Scientist: A leucine sits beside two arginines in a loop of our target, an endoribonuclease, and side chains of a 66-residue minibinder gather around it.

The target is: MNRYKLRRILEAEFKEINRKIEEARLASGHGHRFHLEYTYHFIDDLLLRNINIDDTLSLIKGLKEKIHEVDSYMSLPYPPHLDEKRVEGVEYRPIRLEITNGSLWIGITPSKIPPSSEYSSSLTCRMAIVNSRRLTSNVTTKVIKMEGL

The starting binder is: GFYSRLSDDDQYDLVYLVDVLAHPDLSPEEKARFIEEESREDPRFAAVVELARSDPEGRRFLARFQ

Co-folded model of the target and the binder:
Amino acid sequence: MNRYKLRRILEAEFKEINRKIEEARLASGHGHRFHLEYTYHFIDDLLLRNINIDDTLSLIKGLKEKIHEVDSYMSLPYPPHLDEKRVEGVEYRPIRLEITNGSLWIGITPSKIPPSSEYSSSLTCRMAIVNSRRLTSNVTTKVIKMEGL
Amino acid sequence: GFYSRLSDDDQYDLVYLVDVLAHPDLSPEEKARFIEEESREDPRFAAVVELARSDPEGRRFLARFQ
Repeated sequence: MNRYKLRRILEAEFKEINRKIEEARLASGHGHRFHLEYTYHFIDDLLLRNINIDDTLSLIKGLKEKIHEVDSYMSLPYPPHLDEKRVEGVEYRPIRLEITNGSLWIGITPSKIPPSSEYSSSLTCRMAIVNSRRLTSNVTTKVIKMEGL
Repeated sequence: GFYSRLSDDDQYDLVYLVDVLAHPDLSPEEKARFIEEESREDPRFAAVVELARSDPEGRRFLARFQ
């Protein structure tokens, strides 16, 4: 598998995943619109770490079952930079959203664009790793566990 | 500041280092071991750890979370 072939697979699969997510969002009584994107860094993680593509896609497809969790995440105010002070008493959106089945992890960052029921905000897959010991801390990261894990 | 000077990808890895350092359930020794083990398995994480530790602004940034 090379980067060009993997990119073509992901473009087709993400198009279908995003269609299914929008269907699930509408069926769930609406919420903030979002769509998934990916980076070359994400592709390189899959290739260099020899991560199973089908397992990756299966994990990402599970987000259609977690629309309310994603909506709750996007409803929080966007955080200040880690260099800056946080306002005491404010619950900020974690800088990262990660999804996992306990061993495979997909790292996602949200757009700064305010959430909307009319305009879709991007959620960008930036990282993939197999690591059963990865931390589930909530300080900077919201973790969504798939398949009941 | 130090964080805002980094690329998006380096910021992503640095944020994970912050999660380790700020972790409420790990001892300092467990945090150090975790960082060492993750650095051996992930060169990109290792590079961000080294960048943060070798820069005076990076060290001040990390100290905020310990």

Colleague: That is the target's L135. Every structure and binding outcome here is a computer prediction, with nothing measured. Each substitution is made in the binder and judged against the incumbent, the best design so far.

Scientist: F2, in the binder's opening loop, only grazes target D83. Tell me if F2->H compromises predicted binding.

Colleague: Yes, it does, so F2 stays. Histidine finds no steady contact, and binder Y3 and S4 lose their backbone hydrogen bonds to target D83. Phenylalanine may help hold this loop in shape.

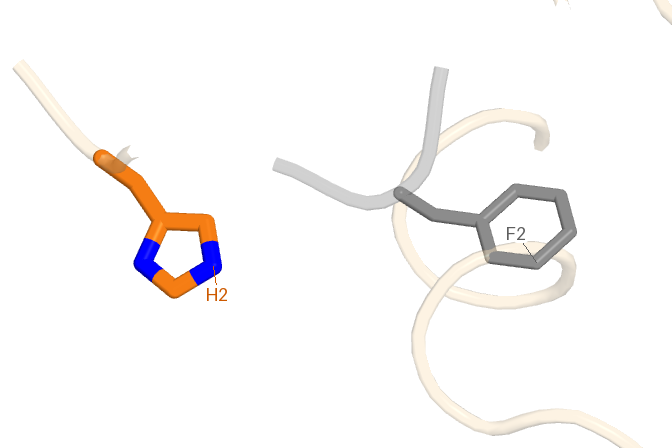
F2->H, with the old binder overlaid on the new pose and no target residue near enough to draw; close-ups show old side chains gray, new ones orange and target residues blue. Dashes in these pictures mark polar contacts in a single prediction; the discussion ignores those that don't recur across predictions.

Scientist: Y3 rests against target H81 and L82, with a backbone hydrogen bond to D83. What consequence does Y3->H have?

Colleague: Essentially none for predicted binding, and the incumbent stands. Histidine keeps those contacts, suggesting that another flat ring can serve here.

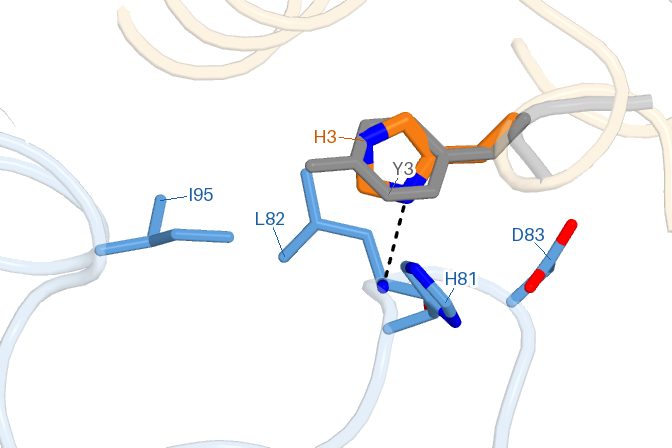
Y3->H beside target H81, L82, D83 and I95.

Scientist: V20, in helix 1, leans on target L135. Verdict on V20->N?

Colleague: Detrimental in the prediction, so valine stays. Asparagine hardly reaches L135, and binder S4 loses its hydrogen bonds to target D83. A polar amide is probably a poor partner for leucine's hydrocarbon side chain.

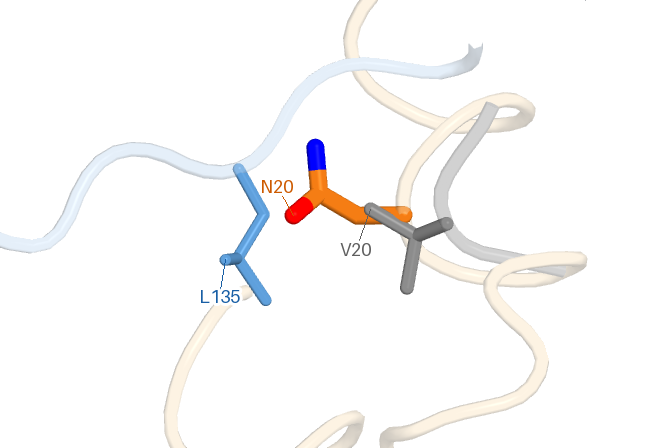
V20->N beside target L135.

Scientist: Back to Y3 and its contacts with target H81, L82 and D83. Does Y3->F leave binding unchanged?

Colleague: Yes, computed binding is about the same, and tyrosine remains. Phenylalanine keeps the L82 packing and backbone bond but loses H81, so the hydroxyl looks dispensable.

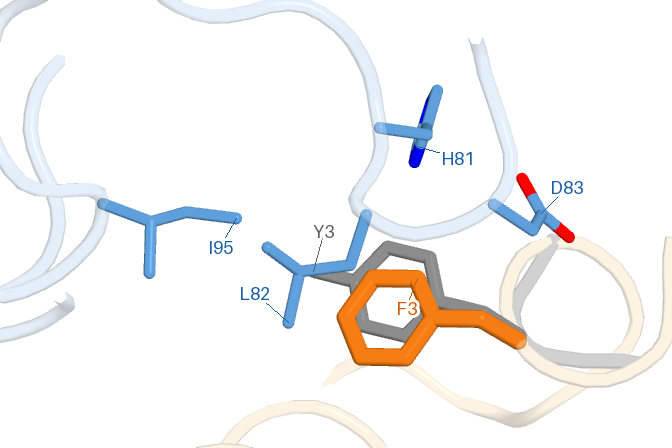
Y3->F with target H81, L82, D83 and I95.

Scientist: E37, in helix 2, forms a salt bridge with target R133. Tell me if E37->Y compromises binding.

Colleague: No, predicted binding is intact, though without a gain E37 stays. Tyrosine lies against R133, and that packing may make up for the lost charge pair.

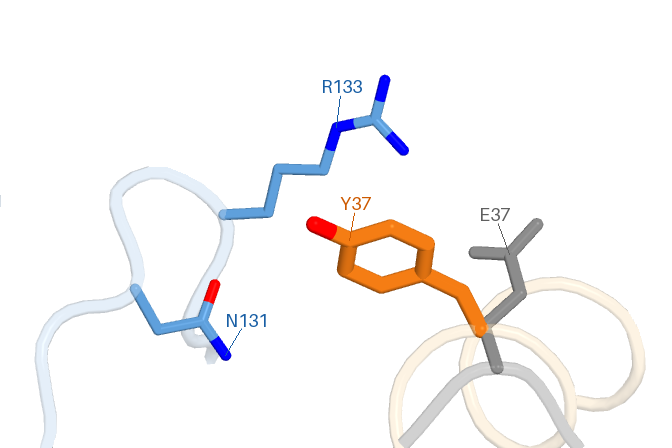
E37->Y near target N131 and R133.

Scientist: Y12, in helix 1, nestles against target R96, G107, T109 and M127, hydrogen bonds to E98 and has a backbone bond with R96. What does Y12->M do to binding?

Colleague: Modelled binding hardly changes, and Y12 is retained. Methionine gives up E98 and T109 but keeps the rest. Filling this space seems to matter more than the hydroxyl's bond.

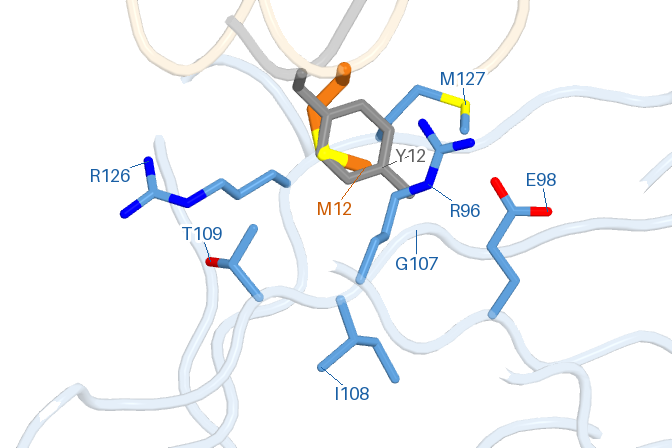
Y12->M among target R96, E98, G107, T109 and M127.

Scientist: R44, in helix 3, touches and hydrogen bonds to target H41 and pairs with D45, while sitting near the positive R49. Verdict on R44->M?

Colleague: Beneficial for predicted binding, and this design becomes the incumbent. Methionine keeps only the packing against H41. Removing the repulsion from R49 plausibly outweighs losing the salt bridge and hydrogen bond.

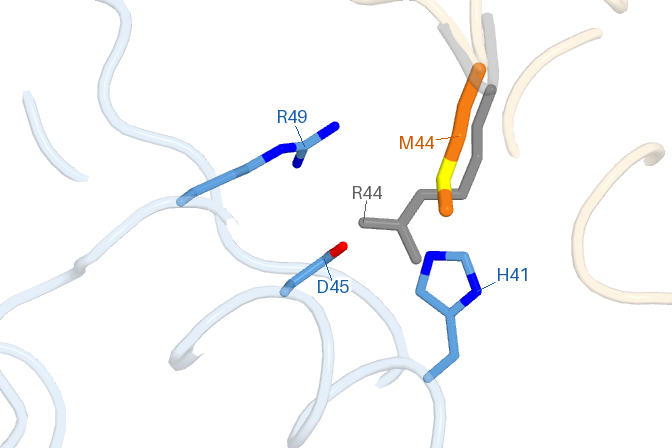
R44->M facing target H41, D45 and R49.

Scientist: In this incumbent, G1 at the binder's tip just brushes target D83. Does G1->V leave binding unchanged?

Colleague: No, predicted binding goes down, so glycine stays. Valine gains a backbone hydrogen bond to D83, so the contacts don't explain the drop. Perhaps the tip needs glycine's flexibility.

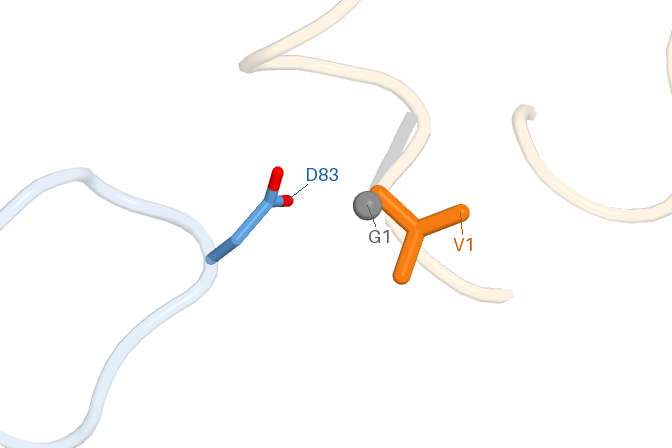
G1->V beside target D83.

Scientist: R64, in helix 4, hydrogen bonds to the backbone of target L82. Tell me if R64->H compromises binding.

Colleague: No, it is expected to hold about level, and R64 remains. The shorter histidine has no lasting contact, and binder S4 also lets go of target D83. The arginine's bond appears optional.

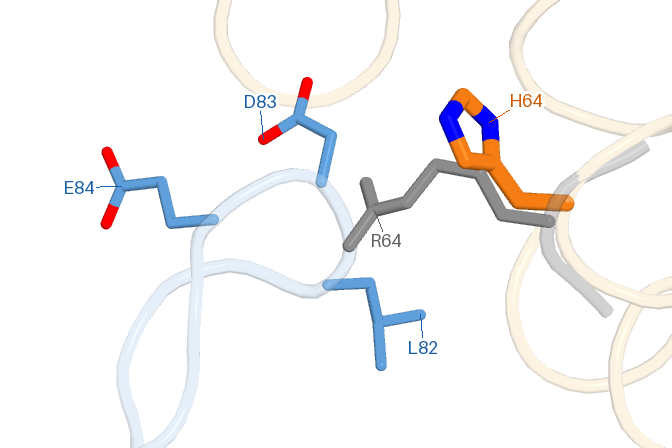
R64->H near target L82, D83 and E84.

Scientist: Y16, in helix 1, lies against target R134 and L135 and hydrogen bonds to the L135 backbone. What consequence does Y16->R have?

Colleague: Predicted binding becomes far weaker, and the design is dropped. Arginine loses L135 and presses against the target's R96 and R134. Putting a positive charge beside these arginines while giving up the leucine is the likely cost.

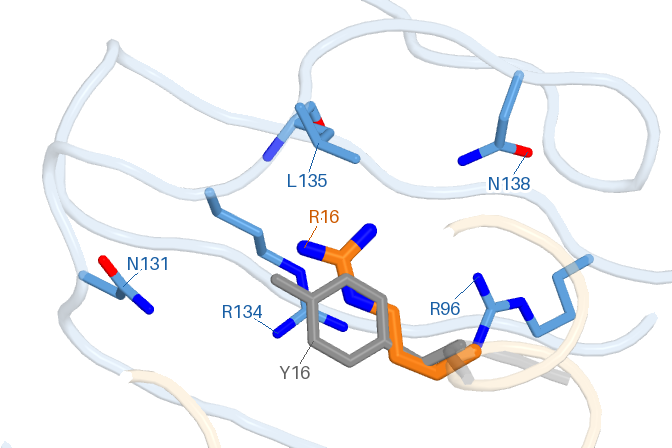
Y16->R among target R96, R134 and L135.

Scientist: D42, in the loop before helix 3, makes a salt bridge with target R49. Verdict on D42->E?

Colleague: Detrimental to computed binding, so aspartate stays. Glutamate keeps the bridge and adds packing against target I129, which leaves the loss unexplained. Its longer side chain might be costlier to hold in place.

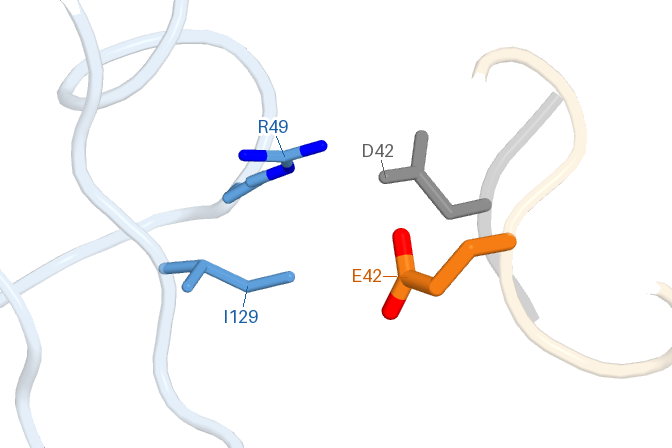
D42->E with target R49 and I129.

Scientist: F34, in helix 2, sits against target L135. Does F34->Q leave binding unchanged?

Colleague: No, predicted binding falls sharply, and F34 is kept. Glutamine still touches L135 and adds a hydrogen bond to the target's R133 backbone, while binder E38 pairs with target R134. These polar gains apparently cannot replace a large hydrophobic ring, which may also support the binder's fold.

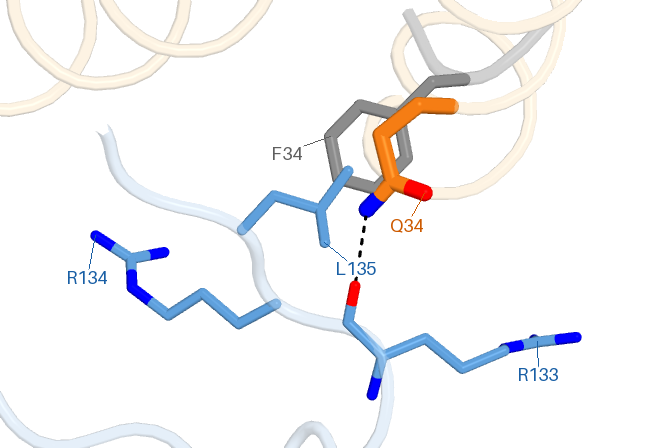
F34->Q beside target R133, R134 and L135.

Scientist: S4, in the opening loop, hydrogen bonds to target D83 through both backbone and side chain. Tell me if S4->A compromises binding.

Colleague: No, modelled binding is much the same, and the incumbent stands. Alanine keeps only the backbone bond, so the serine hydroxyl probably adds little.

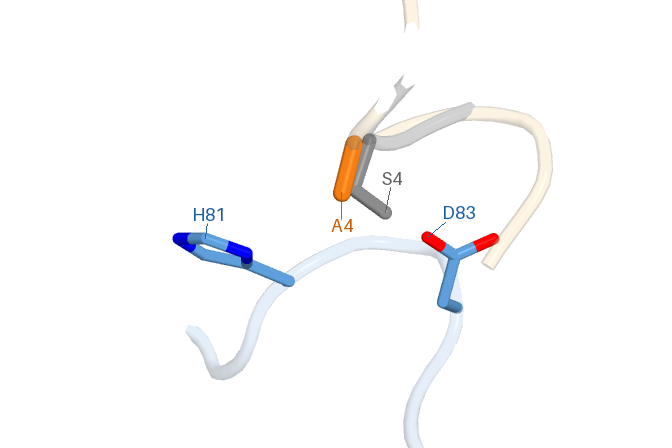
S4->A near target H81 and D83.

Scientist: F2 still makes only glancing contact with target D83. What consequence does F2->L have?

Colleague: Binding is predicted to become far weaker, so F2 stays. Leucine likewise skims D83, and distant contacts shift, with binder Y16 losing its packing against target L135. Local contacts don't explain this. Since histidine also does worse, phenylalanine's particular size and hydrophobicity may help organize the binder.

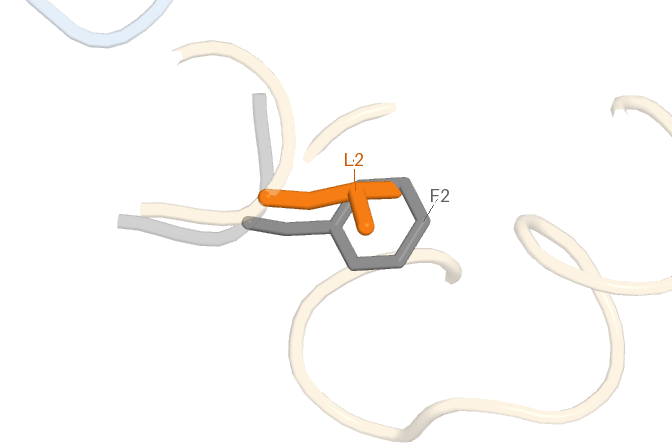
F2->L, with no target residue near enough to draw.

Scientist: D8, early in helix 1, forms a salt bridge with target R126. Verdict on D8->M?

Colleague: Neutral in the prediction, so it isn't carried forward. Methionine rests against R126, and binder Y12 gains a hydrogen bond to the target's I108 backbone. These may offset the lost bridge.

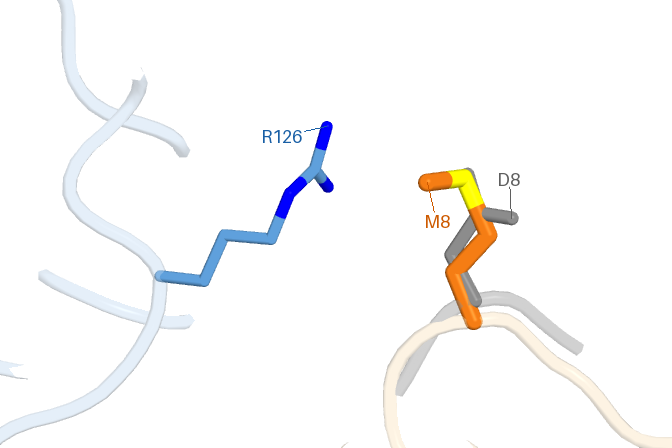
D8->M beside target R126.

Scientist: So D8 still pairs with target R126. Does D8->P leave binding unchanged?

Colleague: No, predicted binding goes up, and P8 joins M44 in the incumbent. Proline scarcely meets R126. Binder Y12 again bonds to target I108, but that also happens with methionine, so it cannot alone explain the gain. Proline's rigid ring often suits a helix's first turn and may steady this one.

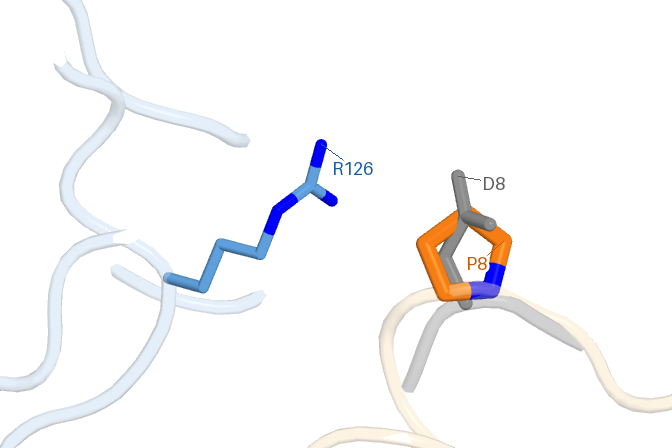
D8->P beside target R126.

Scientist: V15, in helix 1, contacts target I95, R96 and T140. Tell me if V15->A compromises binding.

Colleague: It doesn't; it strengthens predicted binding, giving a new incumbent. Alanine loses I95, keeps the others and gains a backbone hydrogen bond with T140. Binder Y12, Y16 and V18 gain packing against target R126, R96 and T140 respectively, though Y12 loses its backbone bond with R96. The smaller side chain probably lets the helix settle closer.

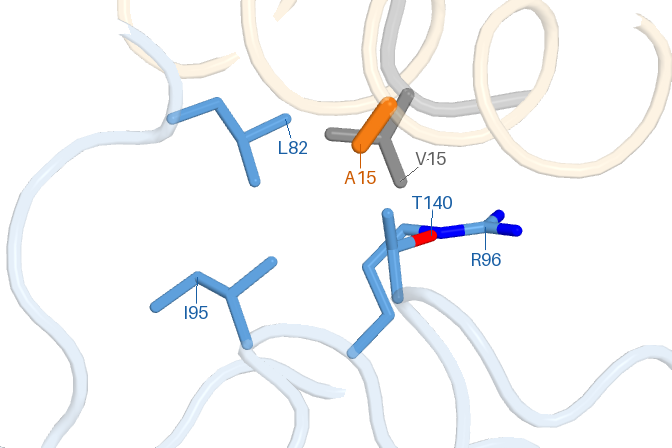
V15->A among target L82, I95, R96 and T140.

Scientist: Which design is best overall?

Colleague: The one carrying D8->P + V15->A + R44->M. It is predicted to bind far better than the start, and its interface is modelled with confidence.

Its sequence is: GFYSRLSPDDQYDLAYLVDVLAHPDLSPEEKARFIEEESREDPMFAAVVELARSDPEGRRFLARFQ

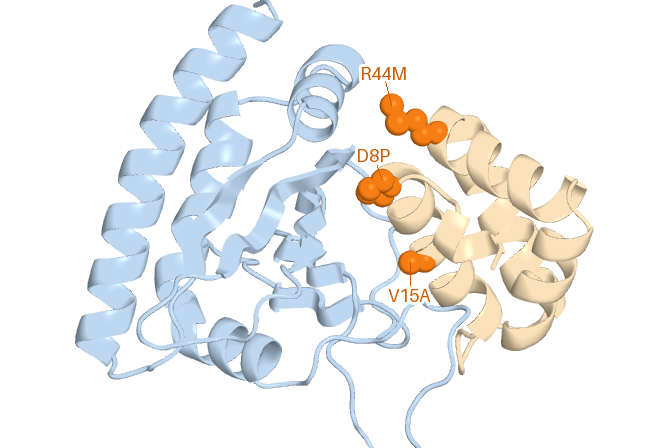
The whole final complex, with the target pale blue, the binder pale orange and side chains that differ from the start as orange spheres.

Scientist: What does this target want from a binder?

Colleague: The predictions favor hydrophobic cover for target L135 from binder V20 and F34, with Y16 bonding to that leucine's backbone. Along helix 1, they favor proline at 8, a small residue at 15 and a bulky one at 12, either tyrosine or methionine. Binder 44 does better with uncharged methionine than with arginine.

Binder D9, D19 and D42 pair with target R126, R96 and R49 respectively. The first two are untested, and 42 prefers aspartate to glutamate. The binder's opening loop holds target D83 through backbone bonds, favoring G1 and F2 while tolerating other rings at 3 and alanine at 4.

The predictions argue against positive charges beside the target's arginines, polar amides at binder 20 or 34, and assuming that a residue like F2 is free to change because it makes little contact.